Target, a PucR family transcriptional regulator from Thermomonosporaceae (possibly a single domain): MQPELDQFLADRIDEITAEVTGEIAARVPVYAHLRATEILNVVRDALAVYAGACEASAVLPVFRALGAGEACAGQDVRHLESALRTGARVLVRRTASAAARLYPPTAEYITVMETAFIAEGELVGAAVDGHRRAMRPAVASRLSSLLSGN

Starting design, a 69-residue minibinder: MKKEILEKYYEFLKKILSKEELAFIEFYIYLVSNGKATKKIRKVFIRYARFLIEEHDLDEEDFEDLLNL

This is the structural model for those sequences.
Amino acid sequence: MQPELDQFLADRIDEITAEVTGEIAARVPVYAHLRATEILNVVRDALAVYAGACEASAVLPVFRALGAGEACAGQDVRHLESALRTGARVLVRRTASAAARLYPPTAEYITVMETAFIAEGELVGAAVDGHRRAMRPAVASRLSSLLSGN
Amino acid sequence: MKKEILEKYYEFLKKILSKEELAFIEFYIYLVSNGKATKKIRKVFIRYARFLIEEHDLDEEDFEDLLNL
């Protein structure tokens, strides 16, 4: 756990969320109207994992639910993944910059960057997985309801 | 030799990267020079190199020797 890194990033949560929002809106046209207030809590959860303050397993359900919600809203998984990877690049950049200021190049810096890249893969993967699961169960559930006479 | 490849790319990257980004590369060169660059550390370095290539809009093909260390 890197408590100084976690606090440093948490202190800048509004600034980081605004940057994530802006970069997603600029690079992924279907999300051009994304608002920072819509993703603040998701960004906060992600940064806690990036900083090693929280195990990725504790937030995977949040990211699966985010993906499922986008699927239910009709969003293409490829656009969602592009948005998630765009946001992840901002989070990696912010984490690397913070680590460079807090931990001059040392073994701690290597550990921080490893944690960040693992977090990126796990959180993006959970959201994509949640999206794909929602497409499958939603179709099956509709068919089951129709067959039962509802 | 791995060190010579790293130093070649380091001279190029000095012109592009921020001091913070470059410091990570310098630390990795130090670890390689002292026989302390484990497989885990190399994996982290390669992943970070890919990140930096993307951040600076560089061509990944120009860095194949670096990425295959």

The site is mostly helical. Target I110, M113 and F117 form a hydrophobic surface, bordered by the P105–T106 loop, the charged R89, R93, E114 and E120, and a stretch from S97 to R101. The binder meets it with its second and third helices. Residues numbered 89 and above are always the target's. All structures and binding outcomes here are computed, not measured.

Each candidate is compared with the baseline, the best design so far. Swap in F24V/I41Q and the binder ends up weaker in the prediction. F24 lies against target Y109, I110 and M113, whereas valine reaches only Y109. Q41 still meets I110, but brings a polar amide to a hydrocarbon surface. Either change could be responsible.

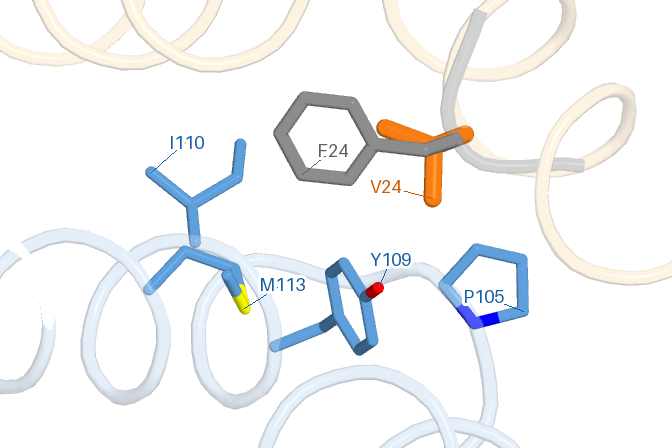
F24V near target Y109, I110 and M113, with the old side chain gray, the new one orange and target residues blue. Each close-up shows one of several predicted models, with close polar atoms joined by dashes; a bond that most other predictions lack is treated as absent in the text.

Here F24V/R47K lowers predicted binding sharply. The complex cannot be placed reliably, so the new contacts are unknown. In the baseline, R47 rests on target F117 and forms a salt bridge with E120. Lysine keeps the charge but lacks the flat guanidinium group, which may compound the loss of the ring at 24.

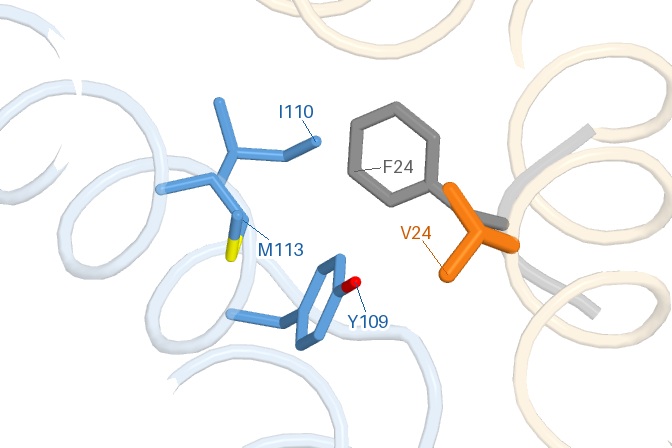
F24V with target Y109, I110 and M113.

After Y48M/E54W, the binder shows a large loss in predicted affinity. Methionine keeps the tyrosine's partners, target M113 and F117, though with a flexible chain replacing a rigid ring. W54 touches R89 but cannot pair with its charge as glutamate does, and binder E55 also loses its bridge to R89. Weaker charge pairing is a plausible cause.

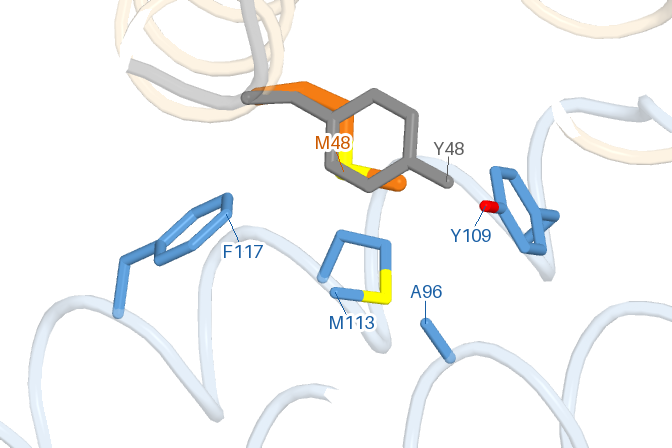
Y48M with target A96, Y109, M113 and F117.

The predicted effect of E20W/A23V is that binding gets stronger. Tryptophan extends the contact at 20 from target A100 to R101. Where A23 only grazes P105, valine settles against A100 and P104. Both add nonpolar surface, which probably fills out this edge, and the pair enters the baseline.

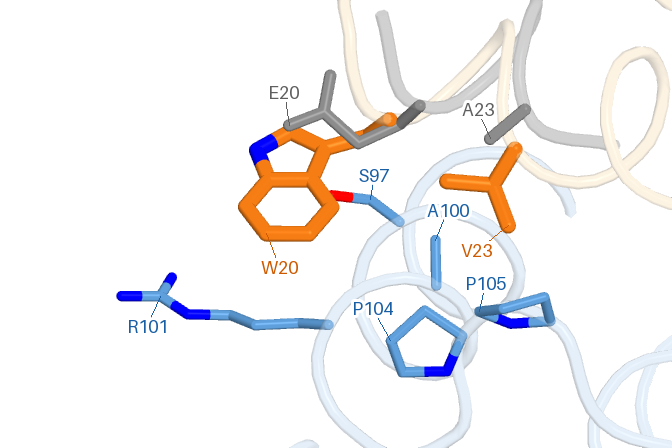
E20W/A23V with target S97, A100, R101, P104 and P105.

Introduced into this baseline, W20D/E61K produces a gain in predicted binding. Aspartate gives up the contact with target R101, but stays against A100 and hydrogen-bonds to S97, while binder V23 now reaches Y109. Position 61, in the fourth helix, has no stable target contact before or after. The hydrogen bond is the more visible explanation, although an indirect effect of K61 remains possible. Both are kept.

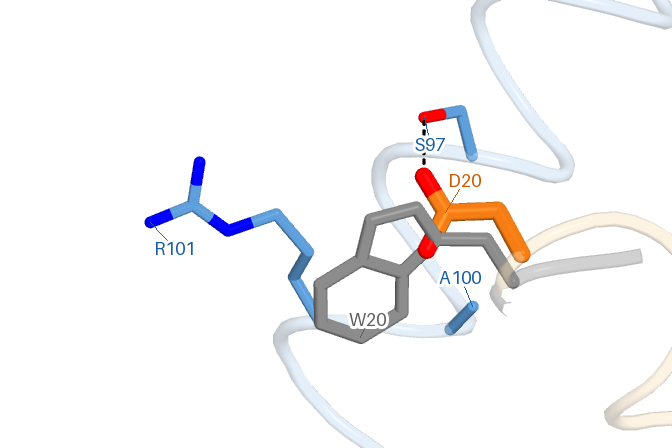
W20D with target S97, A100 and R101.

Swap in K40Y/F51N and the modelled binder ends up much weaker, with no dependable placement. In the baseline, K40 pairs with target E114, and F51 nestles among R89, V92, R93 and F117. Tyrosine has no positive charge, and a small amide is probably a poor substitute for so broad a ring.

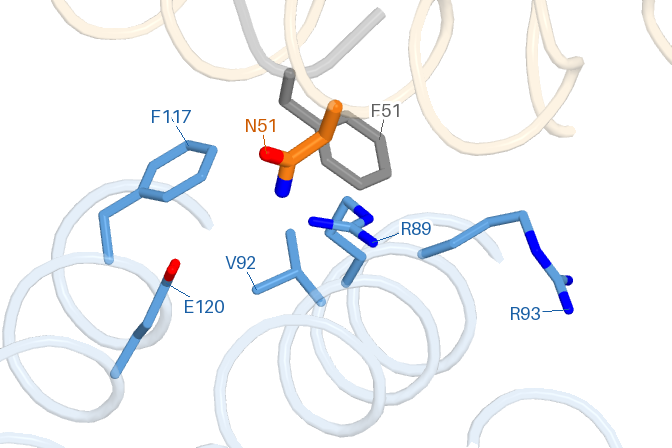
F51N with target R89, V92, R93, F117 and E120.

Here F24L/Y48N cuts predicted binding heavily, and the docking is again uncertain. The two original rings both contact target M113, and between them cover Y109, I110 and F117. Removing them together presumably strips too much from the hydrophobic centre.

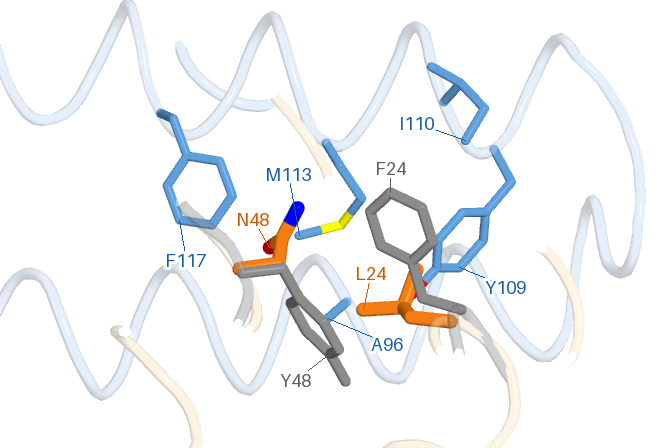
F24L/Y48N, laid onto the earlier design's pose, with target A96, Y109, I110, M113 and F117.

After D20I/R47K, computed affinity falls far below the baseline. Isoleucine touches target S97 but cannot hydrogen-bond through its side chain, and it loses A100. K47 stays against F117 without bridging to E120, perhaps because lysine is shorter than arginine. Polar links thus disappear from both helices.

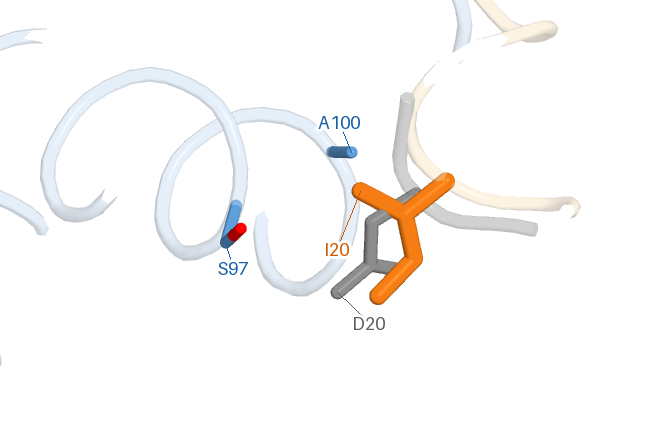
D20I with target S97 and A100.

The predicted effect of E21L/E55D is that binding gets stronger. E21 has no lasting partner, whereas leucine leans against target R93. The shorter D55 keeps the salt bridges to R89 and R93 and now also sits snugly against both. Binder D57 gains a bridge to target R27. Binder D20 loses its hydrogen bond to S97 but now pairs with R101, and K40 retains its bridge to E114 with less close contact. A better fit around the arginines seems to outweigh the losses, and both substitutions join the baseline.

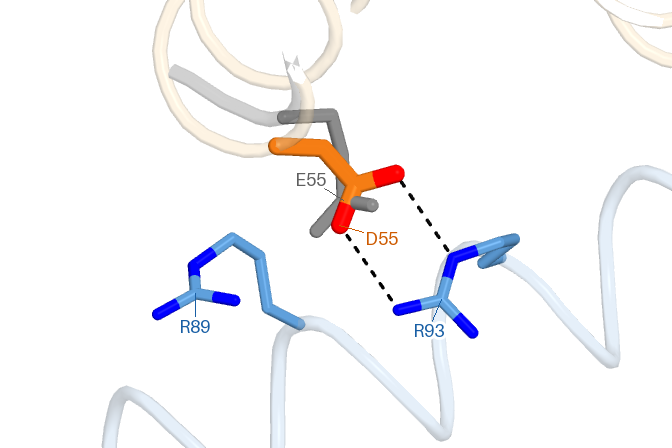
E55D with target R89 and R93.

Introduced into the new baseline, F24L/F27I produces a large loss in predicted binding. L24 keeps only target Y109, giving up I110 and M113. I27 keeps only P105, giving up T106 and I110. Both replacements are hydrophobic, which suggests that the reach and shape of the rings matter too.

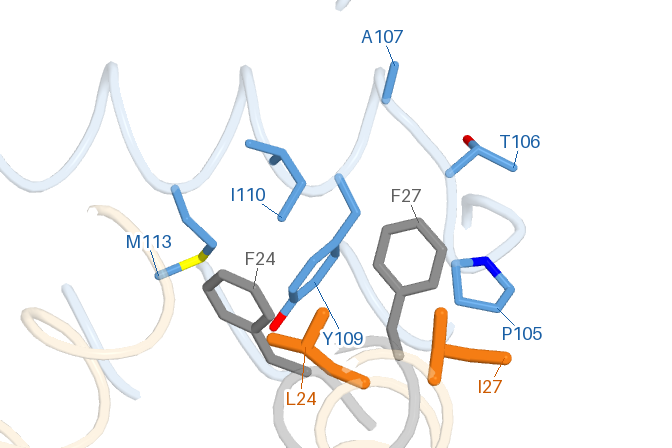
F24L/F27I with target P105, T106, Y109, I110 and M113.

Swap in I41H/R47K and the binder is expected to end up weaker. The more polar histidine still touches target I110, while lysine again keeps F117 and misses E120. The repeated loss of this bridge argues for arginine, although R47K never appears alone.

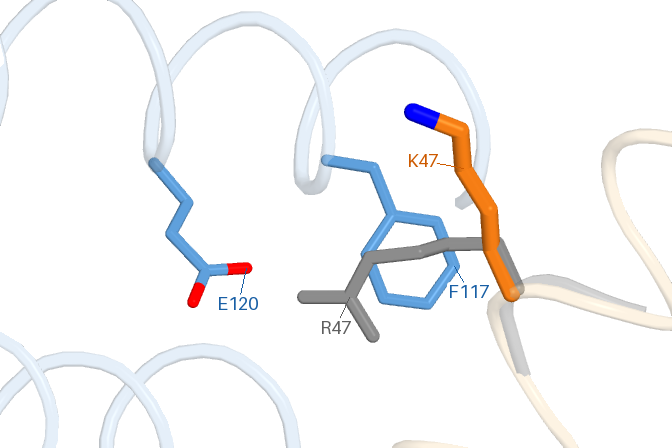
R47K with target F117 and E120.

Here F27Y/E54D keeps predicted binding about steady. Tyrosine preserves the ring's contacts with target P105, T106 and I110. E54 only skims R89 in this baseline, and aspartate restores a salt bridge there, yet no net benefit follows. The baseline is unchanged.

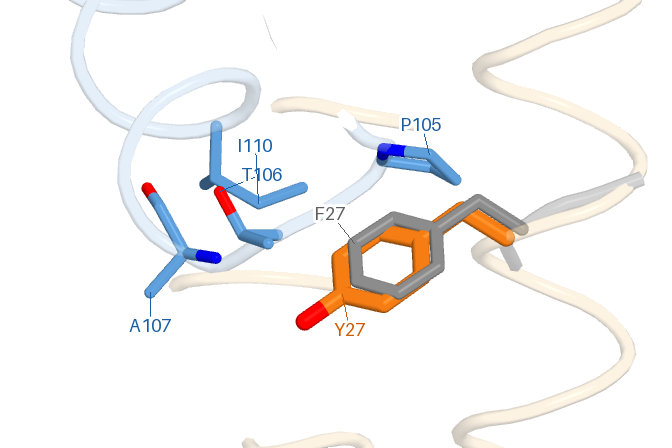
F27Y with target P105, T106, A107 and I110.

After V23A/F27L, the binder shows a steep drop in predicted affinity. Alanine leaves target A100 and only brushes P105, and leucine falls short of I110. Binder F24 also loses M113, and D20 loses S97. New contacts, from L21 and Y48 to A96 and from K40 to E114, do not compensate. The smaller side chains may let the second helix shift.

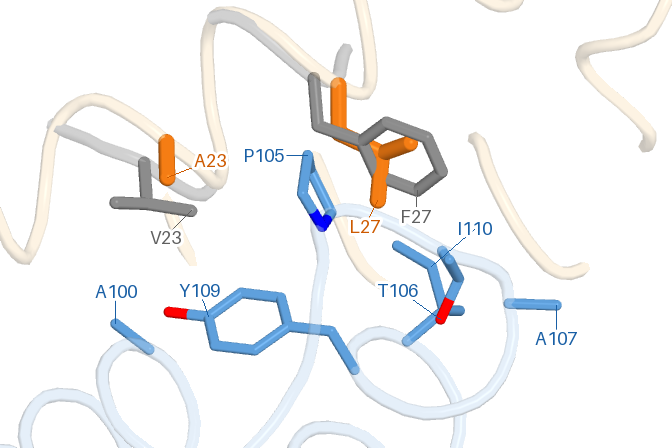
V23A/F27L with target A100, P105, T106 and I110.

The expected effect of D20M/K40R is that binding gets much weaker. Methionine touches target R101 but forfeits the salt bridge, along with S97 and A100. R40 looks well accommodated, keeping the E114 bridge and adding a hydrogen bond to T111. However, binder V23 loses A100, F24 loses M113, and D57 parts from target R27, although L21 gains A96. The contacts cast more suspicion on D20M, without isolating it.

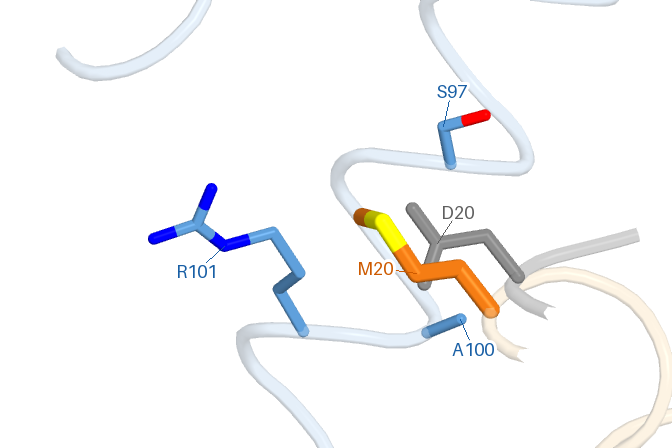
D20M with target S97, A100 and R101.

Introduced into the baseline, L21I/K40Y produces a loss in predicted binding. Isoleucine makes only glancing contact with target R93, A96 and S97. Tyrosine lies against I110 and E114 but trades the salt bridge for a hydrogen bond. Binder D20 regains its hydrogen bond to S97, apparently too little to offset the looser fit and missing charge.

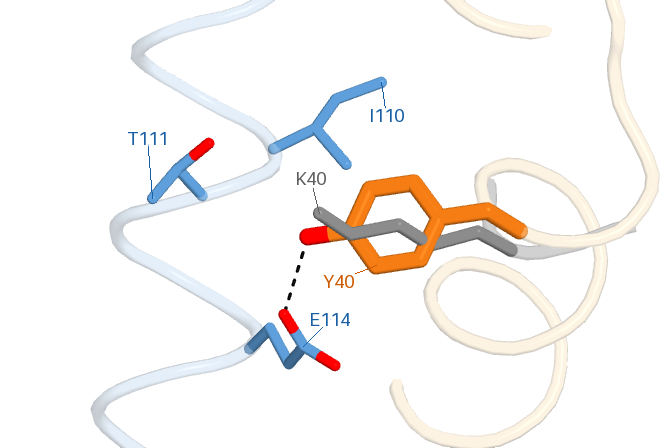
K40Y with target I110, T111 and E114.

Swap in V23T/F27Y and the modelled binder ends up far weaker. Threonine, similar in shape to valine but polar, moves from target A100 to P105, and Y27 loses I110. Binder L21 gains A96, but D20 loses its bridge to R101 and F24 loses M113. Since F27Y is tolerated alongside E54D, V23T is the likelier cause, alone or in combination.

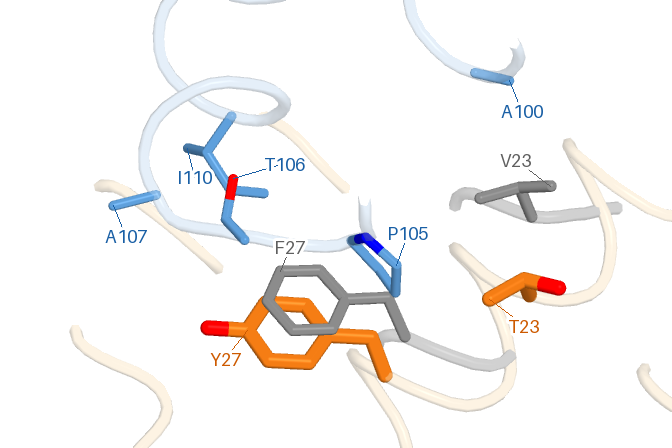
V23T/F27Y with target A100, P105, T106 and I110.

The best design overall carries E20D/E21L/A23V/E55D/E61K. It is predicted to bind far better than the start, with a confidently modelled interface.

Final design: MKKEILEKYYEFLKKILSKDLLVFIEFYIYLVSNGKATKKIRKVFIRYARFLIEDHDLDEKDFEDLLNL

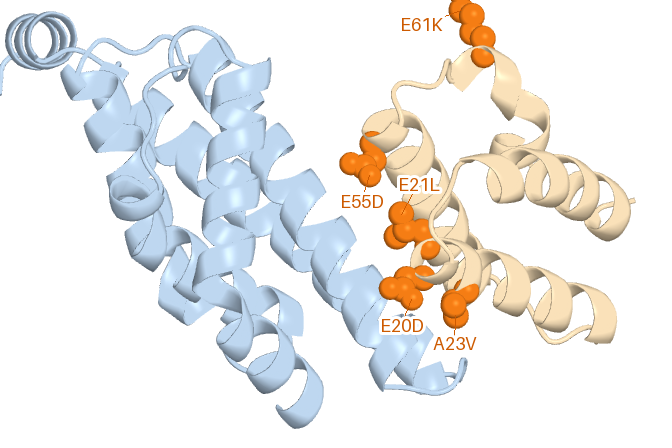
The final complex, with the target pale blue, the binder pale orange and side chains that differ from the start as orange spheres.

For this target, the predictions favor an aromatic core: binder F24 over Y109, I110 and M113, F27 by the P105 loop, Y48 over M113 and F117, and F51 between F117 and the R89–R93 stretch. Tyrosine can serve at 27 in some settings. Nonpolar side chains complete the fit, with binder V23 against A100, L21 against R93, and I41 and V44 against I110, the last of these untested by substitution.

Around the core, they favor complementary charges: binder D20 for R101, D55 for R89 and R93, D57 for target R27, K40 for E114, and arginine at 47 for E120. They disfavor replacing the core rings with aliphatic or small polar groups, making 23 smaller or polar, making 41 polar, and giving up these salt bridges for neutral contacts. Because the substitutions come in pairs, these preferences are inferences, best supported where the same pattern recurs.